The target was a flavin reductase from Micromonospora, possibly a single domain of the enzyme, and the binder was an antibody Fv. The site consisted mainly of loops, flanked by helices and a short stretch of strand.

Target sequence: MSVPHTPLRPLWLCRSCAAPWPCAPARLRLLQEYADDRVTLLVHLGGMLHDAAGELHRLHPDDGPTPTQLFTRFLGWAMRSTHPDRVPYPKI

Starting Fv: VH: QVQLQQWGAGLLKPSETLSLTCAVYGGSLSDSDWSWIRQPPGKGLEWIGEIHNLEIIKYNPSLKSRVTMSVDTSKNQFSLKVSSVTAADTAVYFCARTKIENVGMDVWGKGTTVTVSS VL: QSVLTQPPSASGTPGQRVSISCSGSSSNSELVFVWWYQQLPGTAPKLLIFRYDERPSGVPDRFSGSKSGTSASLAISGLRSEDEADYYCAAIDSRSMVKVFGTGTKVTVL

Predicted complex (target, then binder):
Amino acid sequence: MSVPHTPLRPLWLCRSCAAPWPCAPARLRLLQEYADDRVTLLVHLGGMLHDAAGELHRLHPDDGPTPTQLFTRFLGWAMRSTHPDRVPYPKI
Amino acid sequence: QVQLQQWGAGLLKPSETLSLTCAVYGGSLSDSDWSWIRQPPGKGLEWIGEIHNLEIIKYNPSLKSRVTMSVDTSKNQFSLKVSSVTAADTAVYFCARTKIENVGMDVWGKGTTVTVSS
Amino acid sequence: QSVLTQPPSASGTPGQRVSISCSGSSSNSELVFVWWYQQLPGTAPKLLIFRYDERPSGVPDRFSGSKSGTSASLAISGLRSEDEADYYCAAIDSRSMVKVFGTGTKVTVL
């Protein structure tokens, strides 16, 4: 049974690949799921950014991710991509 | 398949800066996560840090103040610097690739032996 | 800093089963994302198990992993002379979010 590419909170690591969420497979799935509703996707990711910022700050108060790093991580890729095939696919 | 070649100066004096480079062949830096690990003589493995998706770098908190990792995408290389070395930094240093769907360090460099003299 | 404790050594004869434990130093900490690595003498480590009990392609099924909330175990069934190596567990420290390696276990085949 495959493990879904969803966030393990409060660490915000992908449950499947242990990388910072959203990982590349998660980004692809989100763009496909919200293909015709980019605004709803951005609102959803903004809420997750808000939660992640608070949780990651509590874990790493002195050296956690900056606001710019969080924006790039959660929103930047979703604001620029208009096609699912432009999201990097994981290599085998 | 992805292969890693690593190099750097193997003999240092205390207070110098250790500089190691890892070149990636058979794949792109953008396709994976990239790590440095070290192993002091006769001891276990110690994780130093990891570059995730070319966006995020995490460091071992005990080393963070002295460690810098970087990438050079034009050369398909990533690097490690450890400043103000002491005898405690004597170790074999490895670079490694973490494949996203495999969730582990599945390709390793052969290691670079670094000795810090007294 | 957290340390994952392993027995320093384990041994068996060919064909036997050897188990290696991996436990965190905190009684209340759950092990997160457990890996196992094999390191043959003079070589770099090799990934053996990920996500507690999954094997990468090319790793024989005689290597198996198991988990509990505070510990994990690697089992080698059908022990062979080529299994003589050092074995390391690894996990994510949930407090610092760094990868932490275990203390290592030398497996000897008698």

HC and LC mark the antibody's heavy and light chains, each numbered sequentially rather than by an antibody convention. All structures and binding outcomes here were computed, not measured.

In the starting model, HC CDR2 lay against target Pro20, Arg27 and Arg73, and HC CDR3 against target Ser16, Cys17 and Pro25. The LC covered target Leu8, Leu11, Leu13 and Ala18 and also reached Ser16. Each step was compared with the parent sequence, meaning the best design up to that point.

The first step, HC N53E, was disfavored by the calculation. Asn53 had only grazed target Arg27, and although a glutamate might in principle pair with that arginine, the variant could not be placed reliably on the target. The contacts offered no explanation.

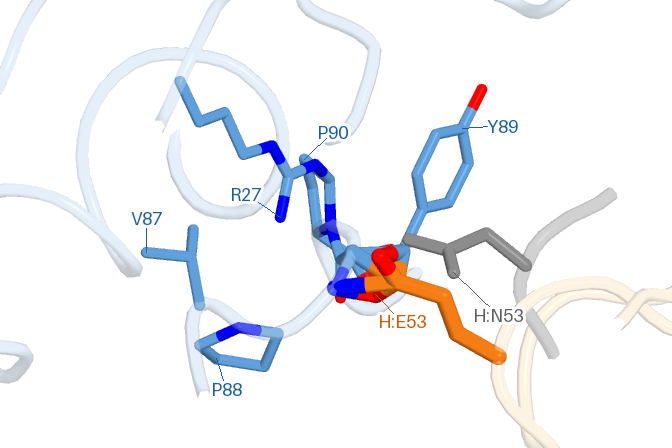
HC N53E near target Arg27 and Tyr89, with the old side chain in gray, the new one in orange and target residues in blue. These views use one predicted model apiece and draw its polar contacts as dashes; only those that persist from model to model count as bonds in the text.

HC H52Y was expected to give a stronger binder, and the variant became the parent sequence. Histidine had rested on target Pro20, whereas tyrosine covered both Ala19 and Pro20. Aromatic rings stack well against proline, and the longer side chain probably buried more of this nonpolar loop surface.

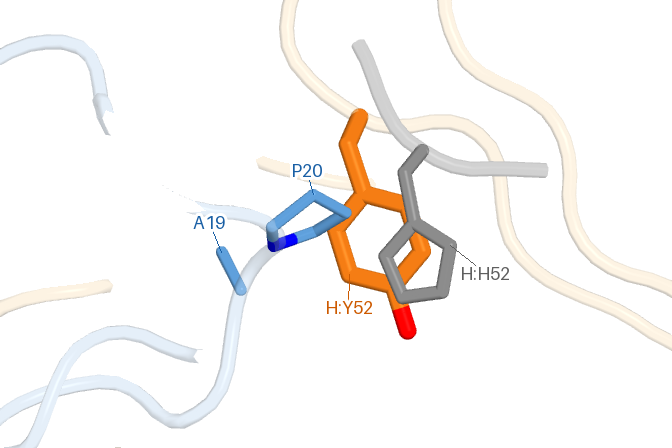
HC H52Y beside target Ala19 and Pro20.

The next substitution, HC L54G, was disfavored. Leucine had brushed target Pro90 and Ile92, while glycine made no lasting contact. Even this marginal nonpolar contact may have been useful, or glycine may have loosened the CDR.

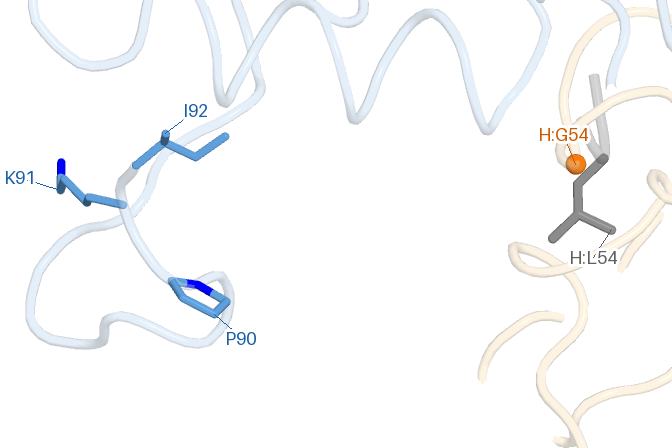
HC L54G near target Pro90, Lys91 and Ile92.

At the same position, HC L54K was expected to give a weaker binder. Lysine also failed to maintain leucine's light contacts, and LC Ile92 lost its packing against target Leu13. Since neither replacement served as well, a nonpolar side chain seemed preferable, and leucine stayed.

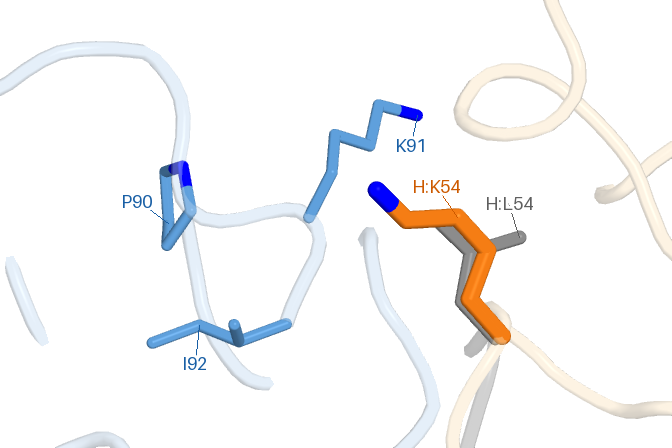
HC L54K with target Pro90, Lys91 and Ile92.

HC Y52D was strongly disfavored by the calculation. It removed the ring that lay over target Ala19 and Pro20, and no dependable binding mode emerged. A short, charged side chain presumably covered that surface poorly and was costly to strip of water.

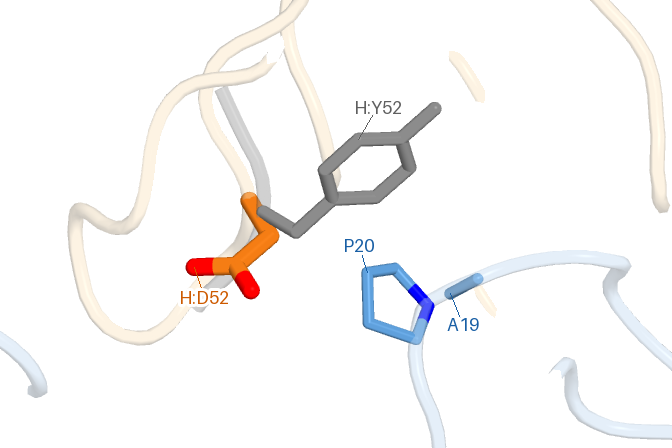
HC Y52D, laid onto the parent's pose, beside target Ala19 and Pro20.

With LC R51N, the Fv was expected to be a much weaker binder. Arginine had packed against target Ser16 and hydrogen-bonded to its backbone, whereas the variant's position was uncertain. Asparagine can also donate hydrogen bonds, but was probably too short to make this one.

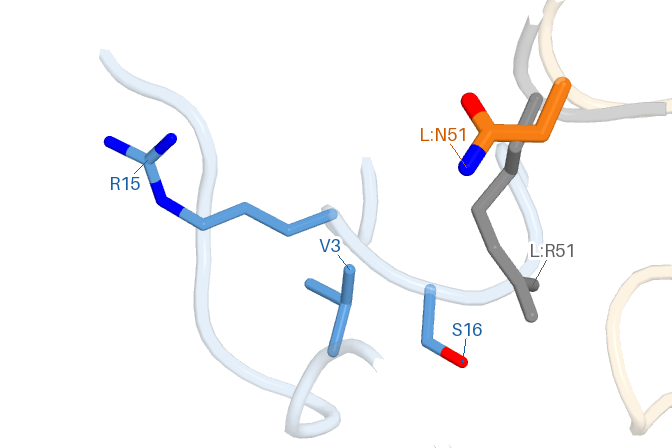
LC R51N near target Val3, Arg15 and Ser16.

The combination HC N53W/LC R51A was heavily disfavored. In the parent, HC Asn53 had leaned on target Arg27 and LC Arg51 had held target Ser16, but the variant had no well-defined placement. Loss of the arginine could have sufficed, judging from the preceding step, so the tryptophan's own effect remained unknown.

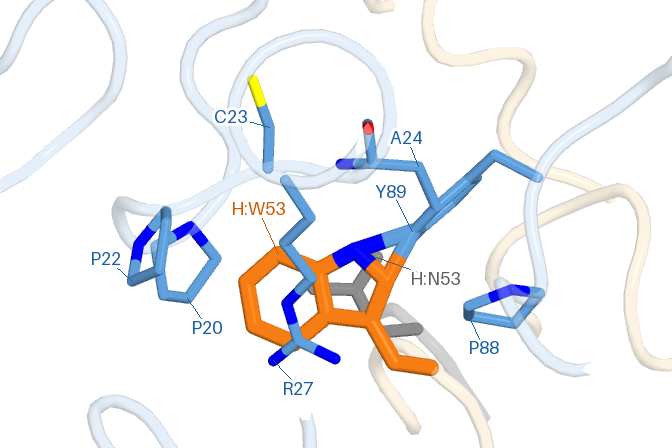
HC N53W among target Pro20, Pro22, Ala24 and Arg27.

HC I100E led to a design expected to bind far more weakly. Isoleucine had packed against target Cys17 and Pro25, and with glutamate the complex could not be modelled with confidence. The likely cause was a charge introduced against a nonpolar patch.

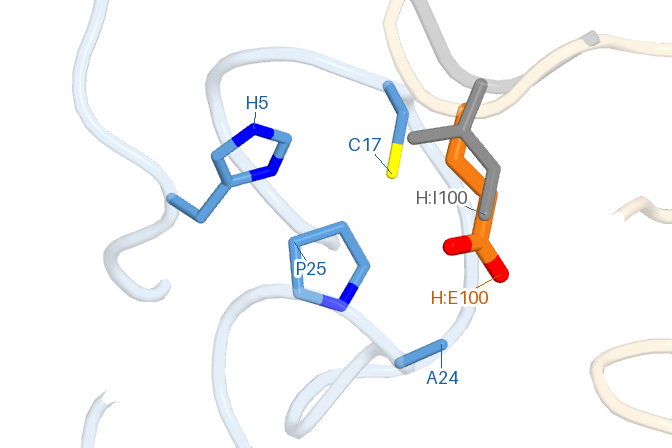
HC I100E near target Cys17, Ala24 and Pro25.

HC V103G was strongly favored by the calculation and joined HC H52Y in the parent sequence. Valine had pressed against target Cys17, which glycine only skimmed. Elsewhere, however, the backbone of HC Glu101 gained a hydrogen bond to target Ser16, LC Arg51 formed a further bond to that serine, and LC Phe33 reached target Cys14, although LC Val32 lost target Leu11. Removing the branched side chain probably let the loops settle closer together, exchanging local packing for better hydrogen bonding.

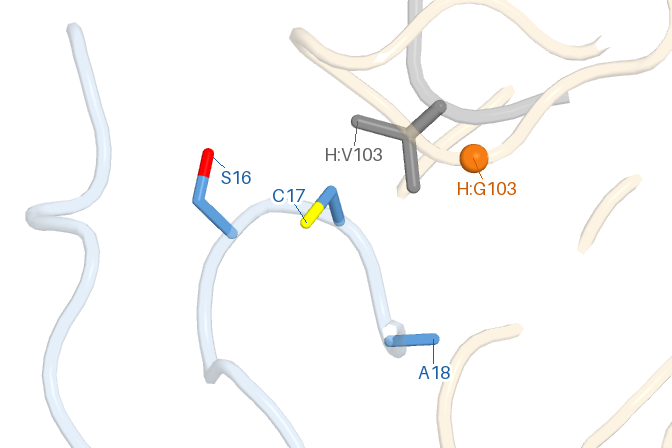
HC V103G beside target Ser16, Cys17 and Ala18.

HC I100L/LC F33V left the predicted binding about the same and was not retained. HC Leu100 kept isoleucine's contact with target Pro25 and added Ala24. LC Phe33 had spanned target Leu8, Leu13, Cys14, Arg15 and Ala18, of which valine reached only Ala18. HC Asn53 also gained packing on target Arg27, while HC Glu55 left target Thr72. Gains may have offset losses, but neither substitution was examined alone.

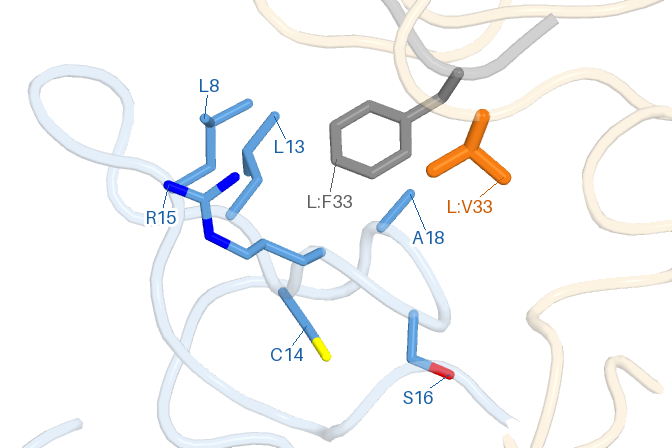
LC F33V with target Leu8, Leu13, Cys14, Arg15 and Ala18.

LC D93V/S94D was neither favored nor disfavored, so the parent sequence stood. Position 93 had no persistent target contact with either residue, and position 94 only grazed target Leu11 before and after. LC Val32 regained target Leu11 as LC Ile92 lost target Ala18. The substituted positions seemed too peripheral to matter much.

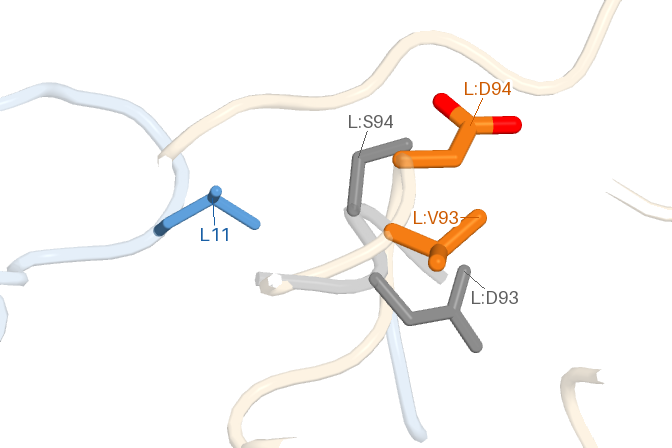
LC D93V/S94D near target Leu11.

The LC M97Y variant was expected to bind about as well as its parent and was set aside. Methionine had touched target Leu11, Leu13 and Leu56, whereas tyrosine met Leu11, Leu59 and His60. HC Ser30 gained packing and a backbone hydrogen bond with target Tyr89, and HC Asn53 bonded to the backbone of target Ala24, without net benefit. The leucine-rich patch apparently accepted either large side chain.

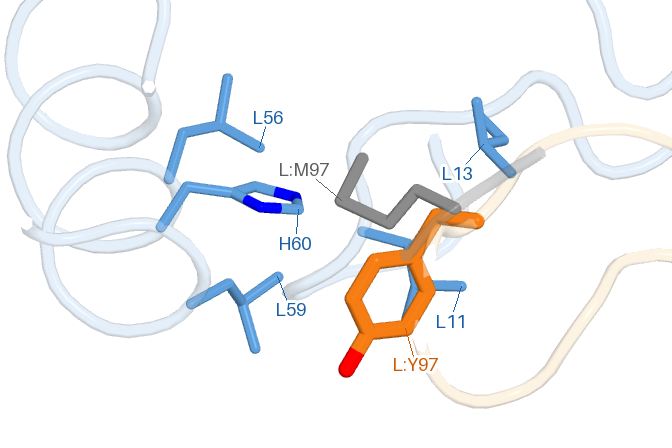
LC M97Y among target Leu11, Leu13, Leu56, Leu59 and His60.

HC I56E made little difference to the calculation and was not carried forward. Isoleucine had contacted target Pro20 and Arg73, and glutamate kept only Pro20, forming no salt bridge with the arginine. HC Asn53 gained a hydrogen bond to the backbone of target Ala24 and packing on Arg27, which may have compensated.

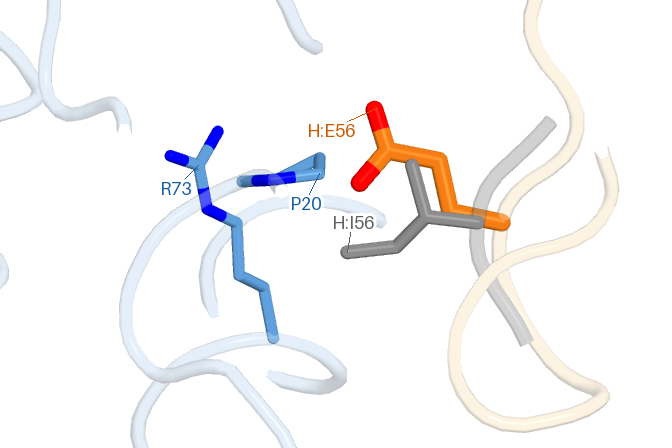
HC I56E beside target Pro20 and Arg73.

LC V32L/Y52D was favored by the calculation, and both substitutions entered the parent sequence. Val32 had packed against target Leu8, while leucine merely brushed target Leu11. LC position 52 made no stable target contact as tyrosine or aspartate. The gains appeared on the other chain, where HC Asn53 bonded to the backbone of target Ala24 and packed against Arg27, and HC Glu55 formed a salt bridge with target Arg80. A small shift of the whole Fv was plausible, but the local contacts did not explain the result, and neither substitution could be credited alone.

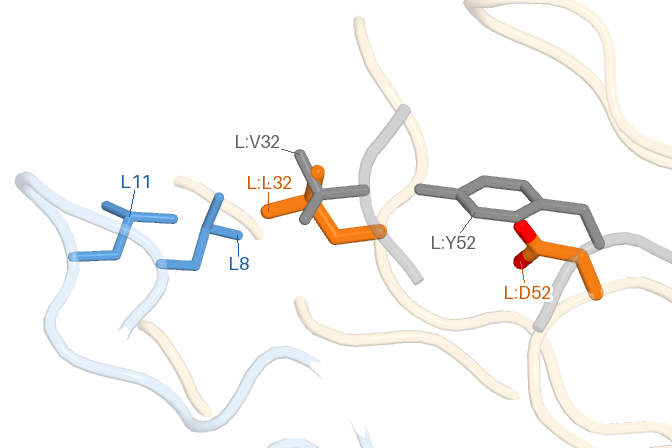
LC V32L/Y52D with target Leu8 and Leu11.

After LC V98S, the expected binding was essentially unchanged, and valine was kept. Neither residue engaged the target consistently, so the change in polarity probably had little bearing on the interface.

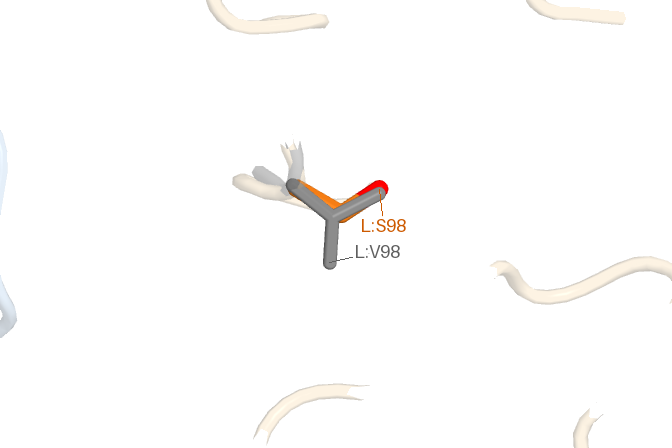
LC V98S, with no target residue close enough to be drawn.

HC T98V was also neutral in the calculation and was not adopted. It exchanged a hydroxyl for a methyl group in a side chain of similar shape, with no sustained target contact before or after.

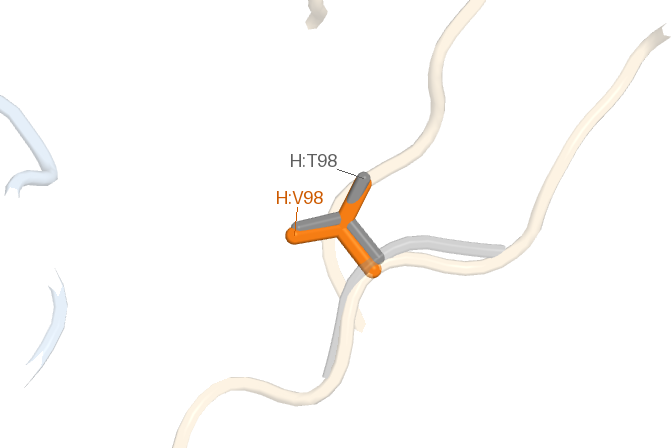
HC T98V, with no target residue within drawing range.

HC N102H gave a design expected to bind much like the parent, which was retained. Histidine, like asparagine, only skimmed target Ser16 and Cys17, and its ring found no additional packing.

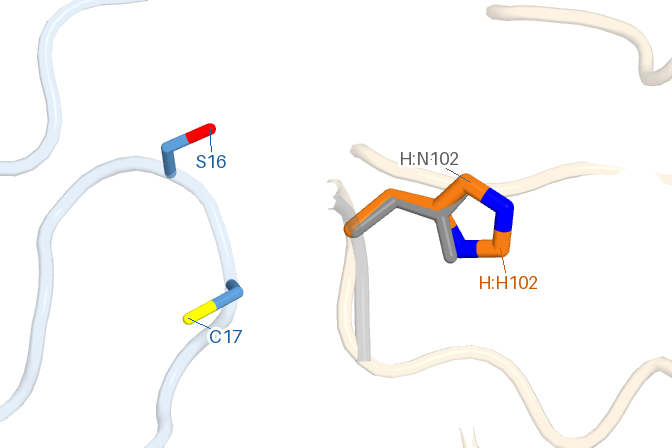
HC N102H beside target Ser16 and Cys17.

The best design overall carried HC H52Y/V103G and LC V32L/Y52D. It was expected to be a much stronger binder than the starting Fv, and its interface was modelled with confidence.

Final Fv: VH: QVQLQQWGAGLLKPSETLSLTCAVYGGSLSDSDWSWIRQPPGKGLEWIGEIYNLEIIKYNPSLKSRVTMSVDTSKNQFSLKVSSVTAADTAVYFCARTKIENGGMDVWGKGTTVTVSS VL: QSVLTQPPSASGTPGQRVSISCSGSSSNSELLFVWWYQQLPGTAPKLLIFRDDERPSGVPDRFSGSKSGTSASLAISGLRSEDEADYYCAAIDSRSMVKVFGTGTKVTVL

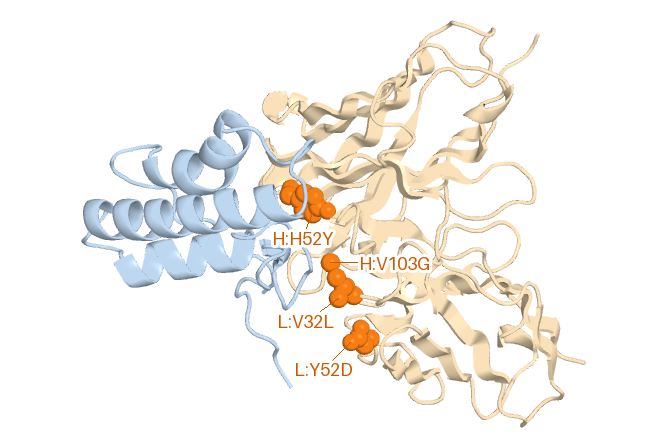
The final complex, with the target in pale blue, the Fv in pale orange and side chains that differ from the start as orange spheres.

Taken together, the predictions favored a close fit to the target loop from Ser16 to Pro20. This called for an aromatic ring at HC 52 over target Ala19 and Pro20, an aliphatic residue at HC 100 against neighboring target Ala24 and Pro25, and arginine at LC 51 to hydrogen-bond with target Ser16. Glycine at HC 103 appeared to let the CDR3 backbone reach the same serine.

Around this center, the favored model placed HC Asn53 at the backbone of target Ala24 and paired HC Glu55 with target Arg27 and Arg80. LC Phe33, Trp35 and Ile92 gathered around target Ala18, and a large side chain at LC 97 covered the patch around target Leu11. LC Leu32 and Asp52 were supported only as a pair. The calculations argued against acidic residues at HC 52, 53 or 100, glycine or lysine in place of HC Leu54, and shortening LC Arg51.